Interviewer: The target is the bacterial Holliday junction resolvase RuvX: MLGEKIVLAIDPGSSKCGMALVRRDGAGELDLIWKSIVSTDNLVERIESAREEDEIHLLVIGNGTRSRPIVEELRDKLPGLGILVVDEKDTTMQARERYWQYHPRKGLWKFIPSTLRTPRDPVDDFVALILAERVLKA

The starting binder is a nanobody: EVQLVESGGGLVQAGGSLRLSCAASGFTFKVYFMGWYRQAPGKQRVVVASILDGGSTNYPDSVKGRFTISRDNAKNTVYLQMNSLKPEDTAVYYCAKQTFRYGFVDHWGQGTQVTVSS

This is the structural model for those sequences.
């Protein structure tokens, strides 16, 4: 039996972090509330402000190279908010696929497979979305 | 508790310039998107500038190249520099705090009148 759950997923980075706030309703359907890319220096304040707009049941943080210092800071500054560190395996490839679904290619680019194309924009927020989906679908 | 206080409006001749300021308090200014909106007599309130927490800006074509939004996170202040003003820019200008959901405003300032004479 699945209950409503709202998770904030974070793709940690040295200068910027991807973020996605995702809700699972009582029927198990996922709803993207928002996604964003934030300066790493502003991460804690952004999370605190997001908690004022929506109840957040869990932080989901990718296990990338920047995760340990970020998790330590979040546990220190945001005690009482649960943190789940999750595997980022294949998330960048899946994020590139999601990016192309939102930003349809034009002209000659539509004939090149998505795995061979590099998005023009960062995909960190799509990585965070994938992390949230993995946690909420498990 | 959220307060947005605009200043800098007034009467100016066409071709002139004005700089609007919005002093913000009661929230963590640096992580929010901010915007300037205007409402001309008999018209709906419309966006004229927005600025993201990272400093990226957006403008409608009607003011692009003439208006510049900026922010000073140390002073919790957002600005609108308005150049080459036209009589059609006459409106009440509002500072806005946006939610993290793009395009939604959760708090407005009281507004400051800008009147551009020909």
């Amino acid at each position: 039996m699945l209950g409503e759950k709202i998770v904030l997923a974070i793709d940690p980075g040295s200068s910027k972090c991807g973020m996605a706030l995702v809700r699972r309703d009582g029927a198990g359907e996922l709803d993207l509330i928002w996604k964003s890319i934030v300066s790493t220096d502003n991460l804690v304040e952004r999370i605190e402000s997001a908690r004022e707009e929506d109840e957040i049941h869990l932080l989901v943080i990718g296990n990338g190279t920047r995760s340990r210092p970020i998790v330590e800071e979040l546990r220190d500054k945001l005690p009482g908010l649960g943190i789940l560190v999750v595997d980022e395996k294949d998330t960048t490839m899946q994020a590139r696929e999601r990016y192309w679904q939102y930003h349809p290619r034009k002209g000659l680019w539509k004939f090149i497979p998505s795995t061979l194309r590099t998005p023009r924009d960062p995909v960190d927020d799509f990585v965070a979305l994938i992390l949230a989906e993995r946690v909420l679908k498990a | 508790e959220v307060q947005l206080v605009e200043s800098g409006g007034g009467l100016v001749q066409a071709g002139g310039s004005l700089r609007l300021s919005c002093a913000a308090s009661g929230f963590t200014f640096k992580v929010y998107f901010m915007g300037w909106y205007r409402q001309a007599p008999g018209k709906q309130r419309v966006v004229v500038a927005s600025i993201l927490d990272g400093g990226s800006t957006n403008y409608p074509d009607s003011v692009k190249g003439r208006f510049t939004i900026s922010r000073d996170n140390a002073k919790n202040t957002v600005y609108l520099q308005m150049n080459s003003l036209k009589p059609e820019d006459t409106a009440v200008y509002y500072c806005a705090k946006q939610t993290f959901r793009y395009g939604f405003v959760d708090h407005w300032g009281q507004g400051t009148q800008v009147t551009v004479s020909s």

Where does it sit?

Designer: Numbering each chain sequentially, it covers a target helix bearing Glu45, Arg46, Ser49, Ala50 and Glu53, along with strand residues Ile33 and Trp34 and loop residues Asn42 and Asp54. The binder reaches them through its CDR1 and CDR3 loops. Every structure here is modelled, and every verdict on binding is computed rather than measured.

Interviewer: What does Lys30Glu do in the binder's CDR1?

Designer: Computed binding goes down sharply. Lys30 rests against the target's Asn42 and forms a salt bridge with Glu45. The variant has no reliable placement, but reversing the charge probably turns that attraction into repulsion.

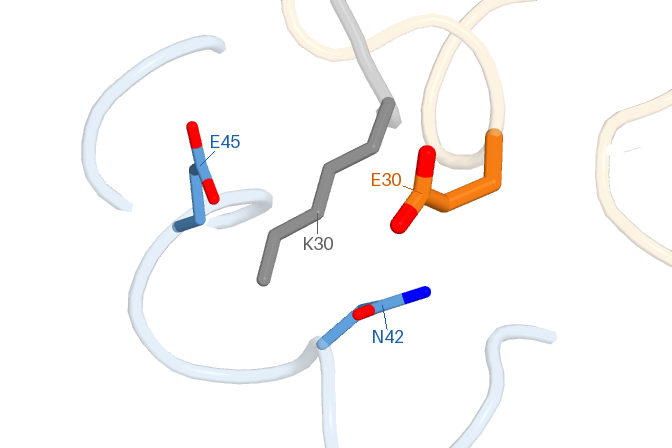
Lys30Glu is shown with the old side chain in gray, the new one in orange, and target residues Asn42 and Glu45 in blue. The close-ups each come from a single predicted structure, whose polar contacts are dashed; the discussion ignores those that don't recur across predictions.

Interviewer: And Val31Asp, next door?

Designer: It is strongly disfavored by the calculation. Val31 fits against the target's Asn42, Glu45 and Arg46, whereas the aspartate variant finds no convincing position. A carboxylate is costly to remove from water, and here it might also be repelled by Glu45.

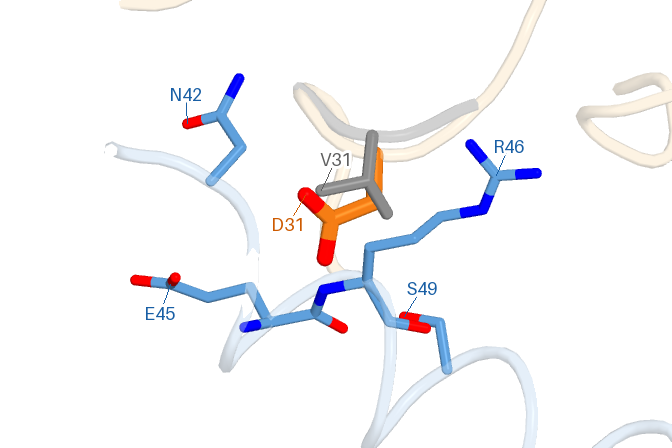
Val31Asp is laid onto the baseline pose beside target residues Asn42, Glu45, Arg46 and Ser49.

Interviewer: How does Phe100Arg fare in CDR3?

Designer: It comes out behind in the prediction. Phe100 lies against the target's Trp34, Arg46, Ser49, Ala50 and Glu53, and its backbone hydrogen-bonds to Glu53. With arginine the docking is uncertain. A flexible, charged chain seems a poor replacement for a flat hydrophobic ring here.

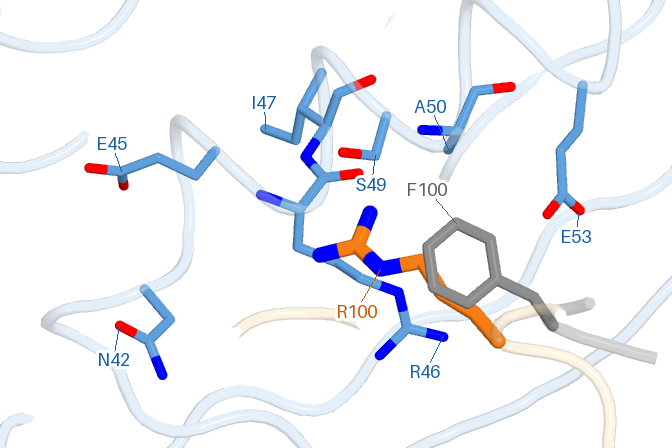
Phe100Arg is overlaid on the baseline pose, with target residues including Arg46, Ser49, Ala50 and Glu53.

Interviewer: What about Lys30Leu?

Designer: That is predicted to be deleterious, though less so than glutamate. No dependable pose emerges. Leucine offers hydrocarbon surface but cannot pair with the target's Glu45, which suggests that the lysine's charge matters.

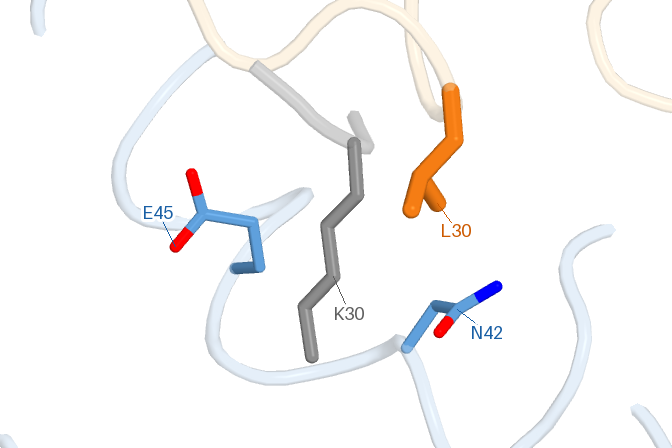
Lys30Leu appears with target residues Asn42 and Glu45.

Interviewer: What happens with Arg101Trp in CDR3?

Designer: Computed binding drops steeply. Arg101 touches the target's Ile33 and makes a salt bridge with Asp54. The tryptophan variant cannot be placed with confidence. It gives up the charge, and its rigid rings may also be hard to accommodate.

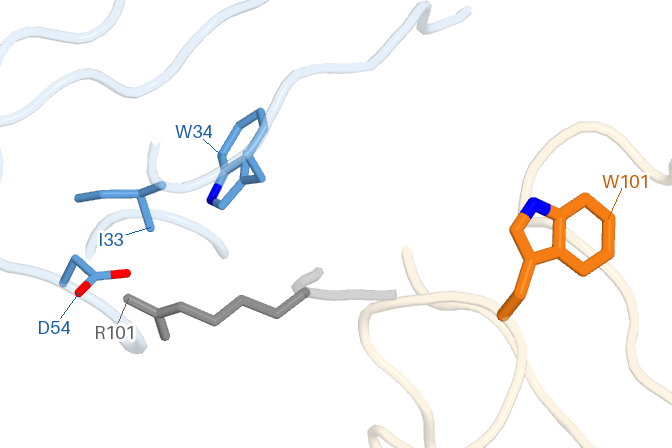
Arg101Trp is superimposed on the baseline pose near target residues Ile33, Trp34 and Asp54.

Interviewer: And Lys30Asp?

Designer: It falls far behind in the prediction. No trustworthy arrangement replaces the lysine's contacts with the target's Asn42 and Glu45. Both acids fare worse than neutral leucine, consistent with one penalty for losing the salt bridge and another for facing Glu45 with a like charge.

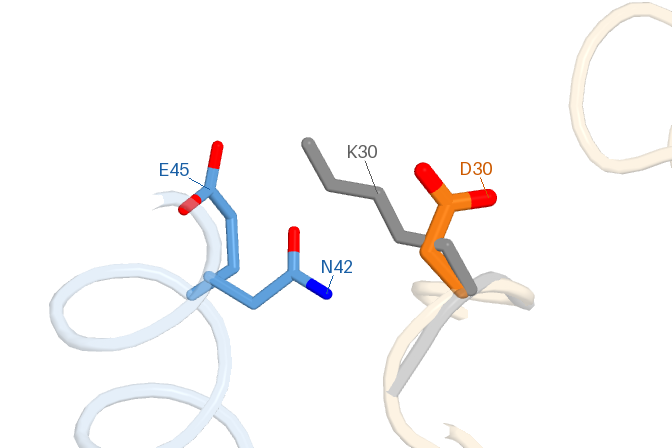
Lys30Asp is laid onto the baseline pose beside target residues Asn42 and Glu45.

Interviewer: How does Arg101Tyr compare with the baseline?

Designer: The calculation disfavors it, less severely than tryptophan. Its contacts are unresolved. Tyrosine could in principle lean on the target's Ile33, but it cannot replace the arginine's salt bridge to Asp54, a likely cost of both aromatic substitutions.

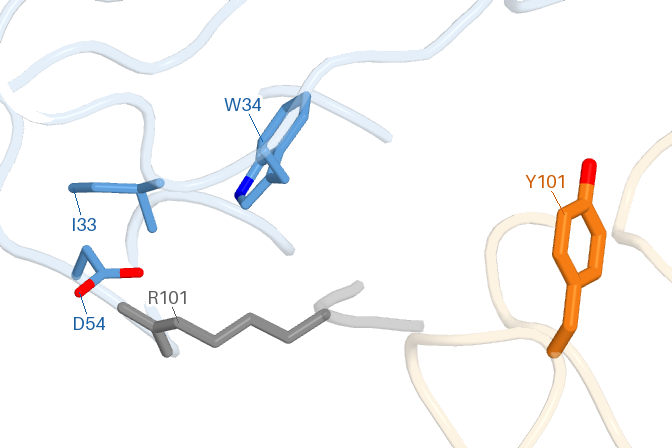
Arg101Tyr is overlaid on the baseline pose with target residues Ile33, Trp34 and Asp54.

Interviewer: What does Asp106Glu do, further along CDR3?

Designer: It is predicted to be highly deleterious. Asp106 already sits near a like charge, the target's Glu53. The longer glutamate might bring the two acids closer, although without a settled pose that remains a guess.

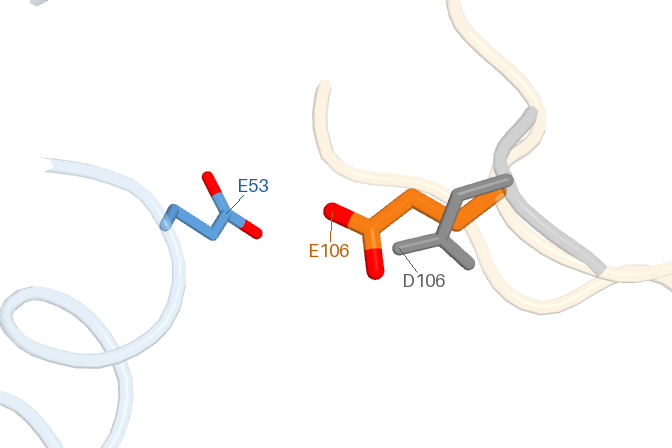
Asp106Glu is superimposed on the baseline pose near target residue Glu53.

Interviewer: And Thr99His, in the same loop?

Designer: Computed binding goes down a long way. Thr99 only grazes the target's Glu53, and the variant has no clear docking, so the contacts explain little. The larger ring may disturb the loop beside the binder's Phe100.

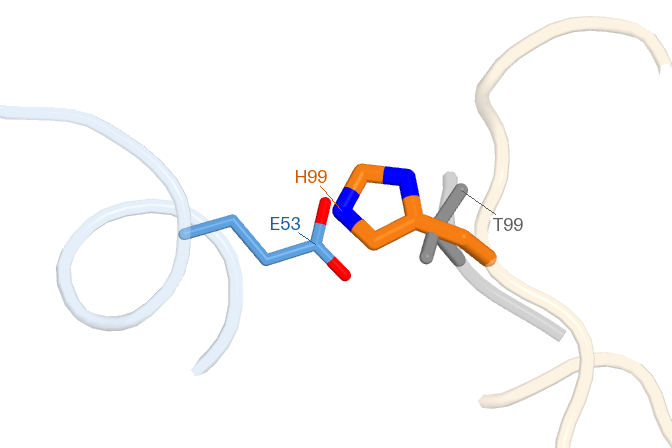
Thr99His is laid onto the baseline pose with target residue Glu53.

Interviewer: What about Tyr102Pro, also in CDR3?

Designer: It is strongly favored by the calculation and becomes the baseline. Tyr102 has no lasting contact with the target. Proline just brushes the target's Ile33 and Trp34, and the pose shifts. So light a touch hardly explains the gain. Proline restricts the backbone, so it may hold the binder's Phe100 and Arg101 in a shape that suits the site.

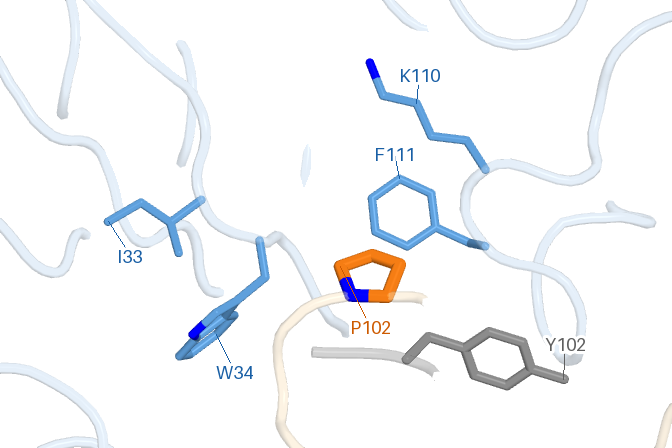
Tyr102Pro appears with target residues Ile33, Trp34, Lys110 and Phe111.

Interviewer: On that baseline, how does Val31Ile fare?

Designer: It comes out far behind in the prediction. Val31 now nestles against the target's Glu45 and Arg46, and adding a single carbon leaves the binder's placement in doubt. Together with the aspartate variant, this suggests a snug spot that is sensitive to both size and polarity.

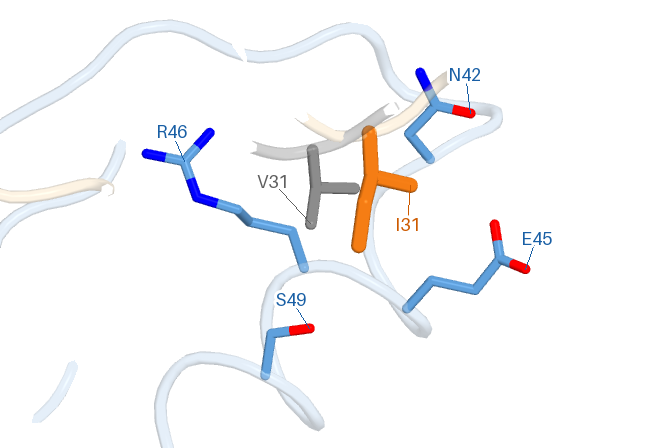
Val31Ile is shown beside target residues Asn42, Glu45, Arg46 and Ser49.

Interviewer: And Phe100Ala?

Designer: Computed binding falls heavily. The ring spans the target's Trp34 and the helix from Arg46 to Glu53, and without it no credible pose forms. Alanine keeps the backbone group that bonds to Glu53, so lost side-chain packing is the likelier cause.

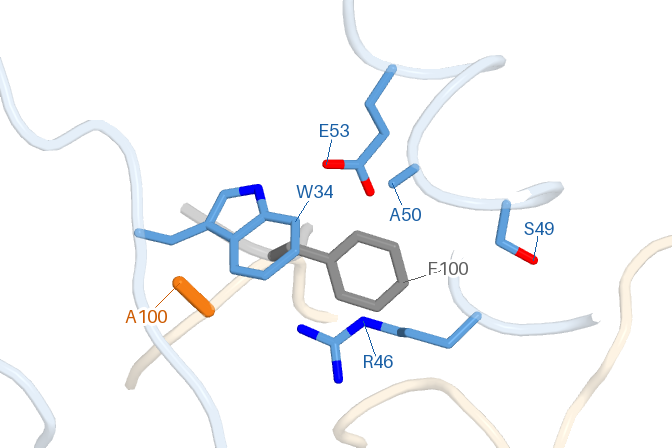
Phe100Ala is overlaid on the baseline pose with target residues Trp34, Arg46, Ser49, Ala50 and Glu53.

Interviewer: What does Phe104Ile do in CDR3?

Designer: It is predicted to be beneficial and joins Pro102 in the baseline. Neither side chain keeps contact with the target, but the pose adjusts, and the binder's Lys30 gains packing against the target's Glu45. The effect looks indirect, perhaps arising from how the smaller, branched residue lets the loop settle.

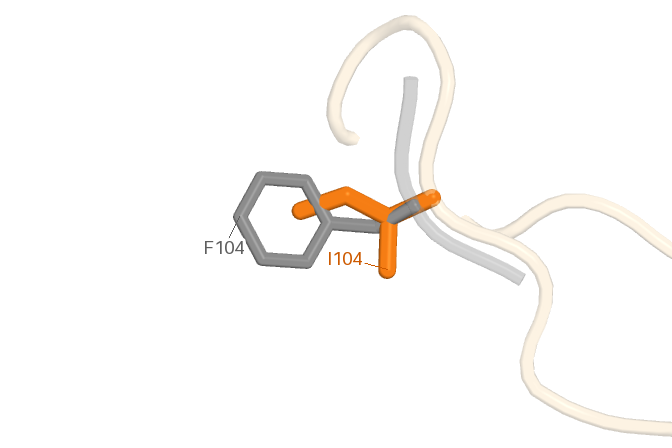
Phe104Ile is shown with no target residue close enough to be drawn.

Interviewer: How about Arg101Asn?

Designer: The calculation disfavors it, so arginine stays. Asparagine trades the packing on the target's Ile33 and the Asp54 salt bridge for hydrogen bonds to the backbone of Ile33 and Lys35, plus contact with Trp34. The binder moves: its Tyr32 hydrogen-bonds to the target's Glu53, while its Phe33 and Asp53 meet the target's Ser36 and Val38, respectively. Its Asp106 also leaves the vicinity of Glu53.

However, the binder's Lys30 loses Asn42, and Phe100 loses its backbone bond to Glu53. The new contacts apparently do not repay the losses, and all three replacements of Arg101 point to the value of its charge.

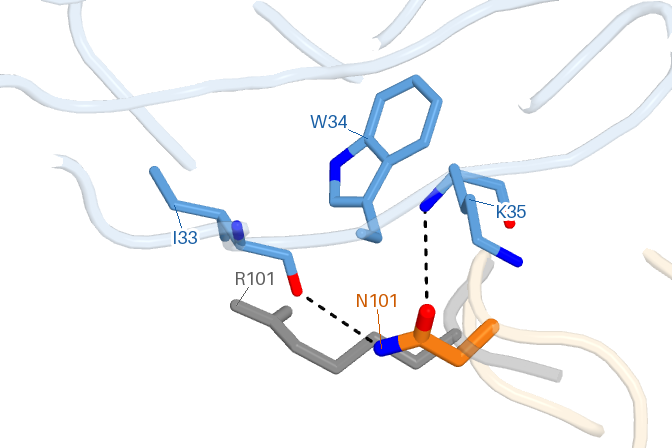
Arg101Asn is shown with the old binder laid onto the new pose, beside target residues Ile33, Trp34 and Lys35.

Interviewer: What does Phe100Arg do on the current baseline?

Designer: Here it is predicted to be strongly deleterious. The ring's contacts with the target's Trp34 and helix again give way to an uncertain pose. Since both alanine and arginine lose out, the position seems to need bulk and hydrophobicity together.

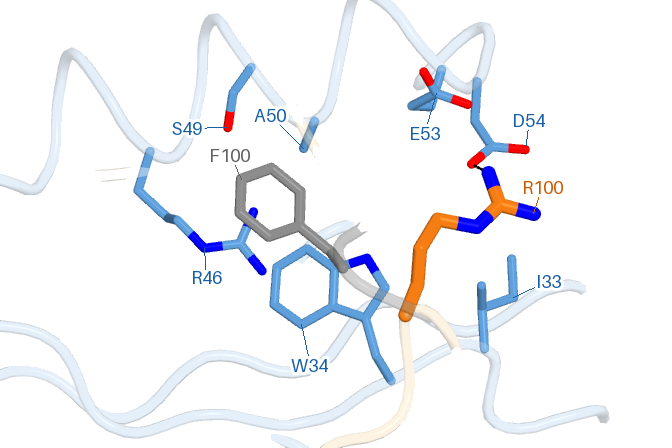
Phe100Arg appears with target residues including Trp34, Arg46, Ala50, Glu53 and Asp54.

Interviewer: And Asp53Ala, in the binder's CDR2?

Designer: Computed binding goes down markedly. Asp53 only skims the target's Ile37, Val38 and Arg46, and the variant has no well-defined placement. Attraction to Arg46 or a role in shaping CDR2 is possible, but such faint contacts do not account for the loss.

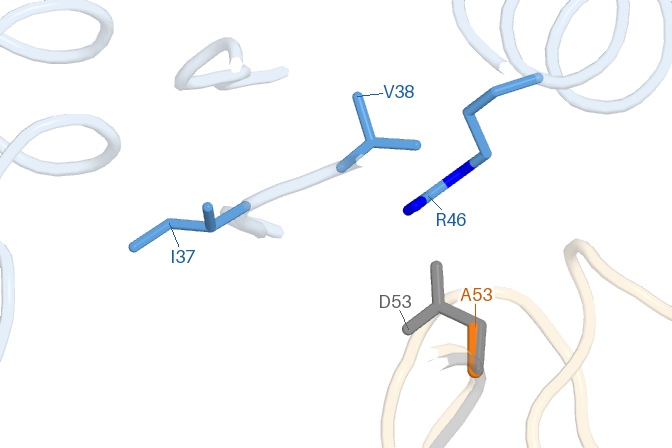
Asp53Ala is laid onto the baseline pose near target residues Ile37, Val38 and Arg46.

Interviewer: What about its neighbor, Leu52Ser?

Designer: It comes out ahead in the prediction and is carried forward. Neither leucine nor serine steadily engages the target, so the contacts offer no explanation. A small polar residue may simply suit this part of CDR2.

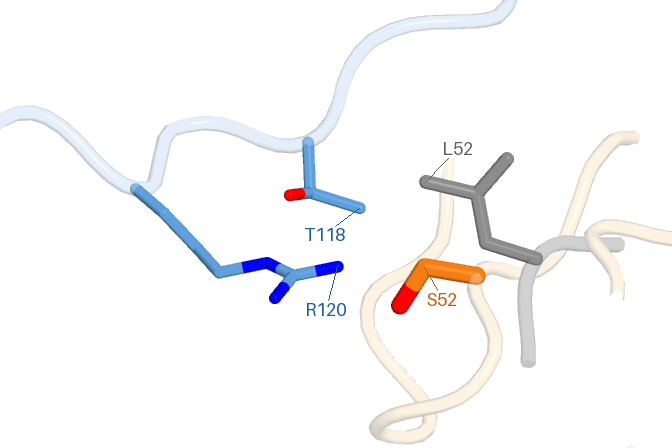
Leu52Ser is shown with target residues Thr118 and Arg120.

Interviewer: Which variant is best overall?

Designer: The one combining Tyr102Pro, Phe104Ile and Leu52Ser, which is far ahead of the start in predicted binding: EVQLVESGGGLVQAGGSLRLSCAASGFTFKVYFMGWYRQAPGKQRVVVASISDGGSTNYPDSVKGRFTISRDNAKNTVYLQMNSLKPEDTAVYYCAKQTFRPGIVDHWGQGTQVTVSS

Its interface is modelled with confidence and keeps the main starting contacts, with the binder's Lys30 also hydrogen-bonding to the target's Asn42.

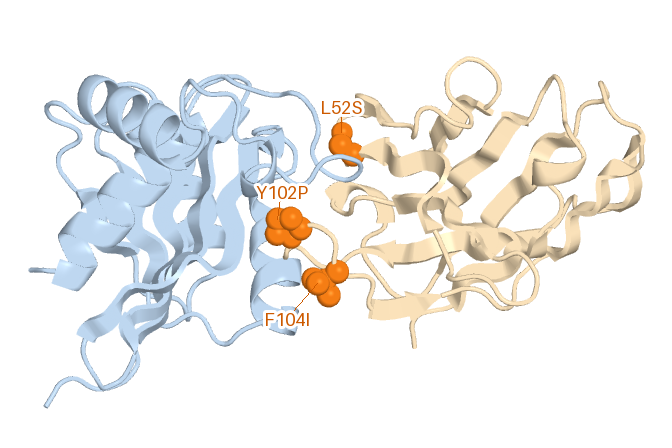
The whole complex shows the target in pale blue and the binder in pale orange, with the side chains from Leu52Ser, Tyr102Pro and Phe104Ile as orange spheres.

Interviewer: So what does this target want from a binder?

Designer: The predictions favor a hydrophobic ring flanked by positive charges. The binder's Phe100 covers the target's Trp34 and helix, while Lys30 pairs with the target's Glu45 and Arg101 with its Asp54. A compact, nonpolar valine suits position 31, and Tyr32 rests on the target's Ser49, though no variant tests it. Around that core, the calculation prefers proline at binder position 102, isoleucine at 104 and serine at 52, probably for indirect reasons.

The predictions also favor keeping the binder's Asp53, Thr99 and Asp106. They argue against acids at 30 or 31, extra bulk at 31, replacing the ring at 100 with something small or charged, and giving up either salt bridge.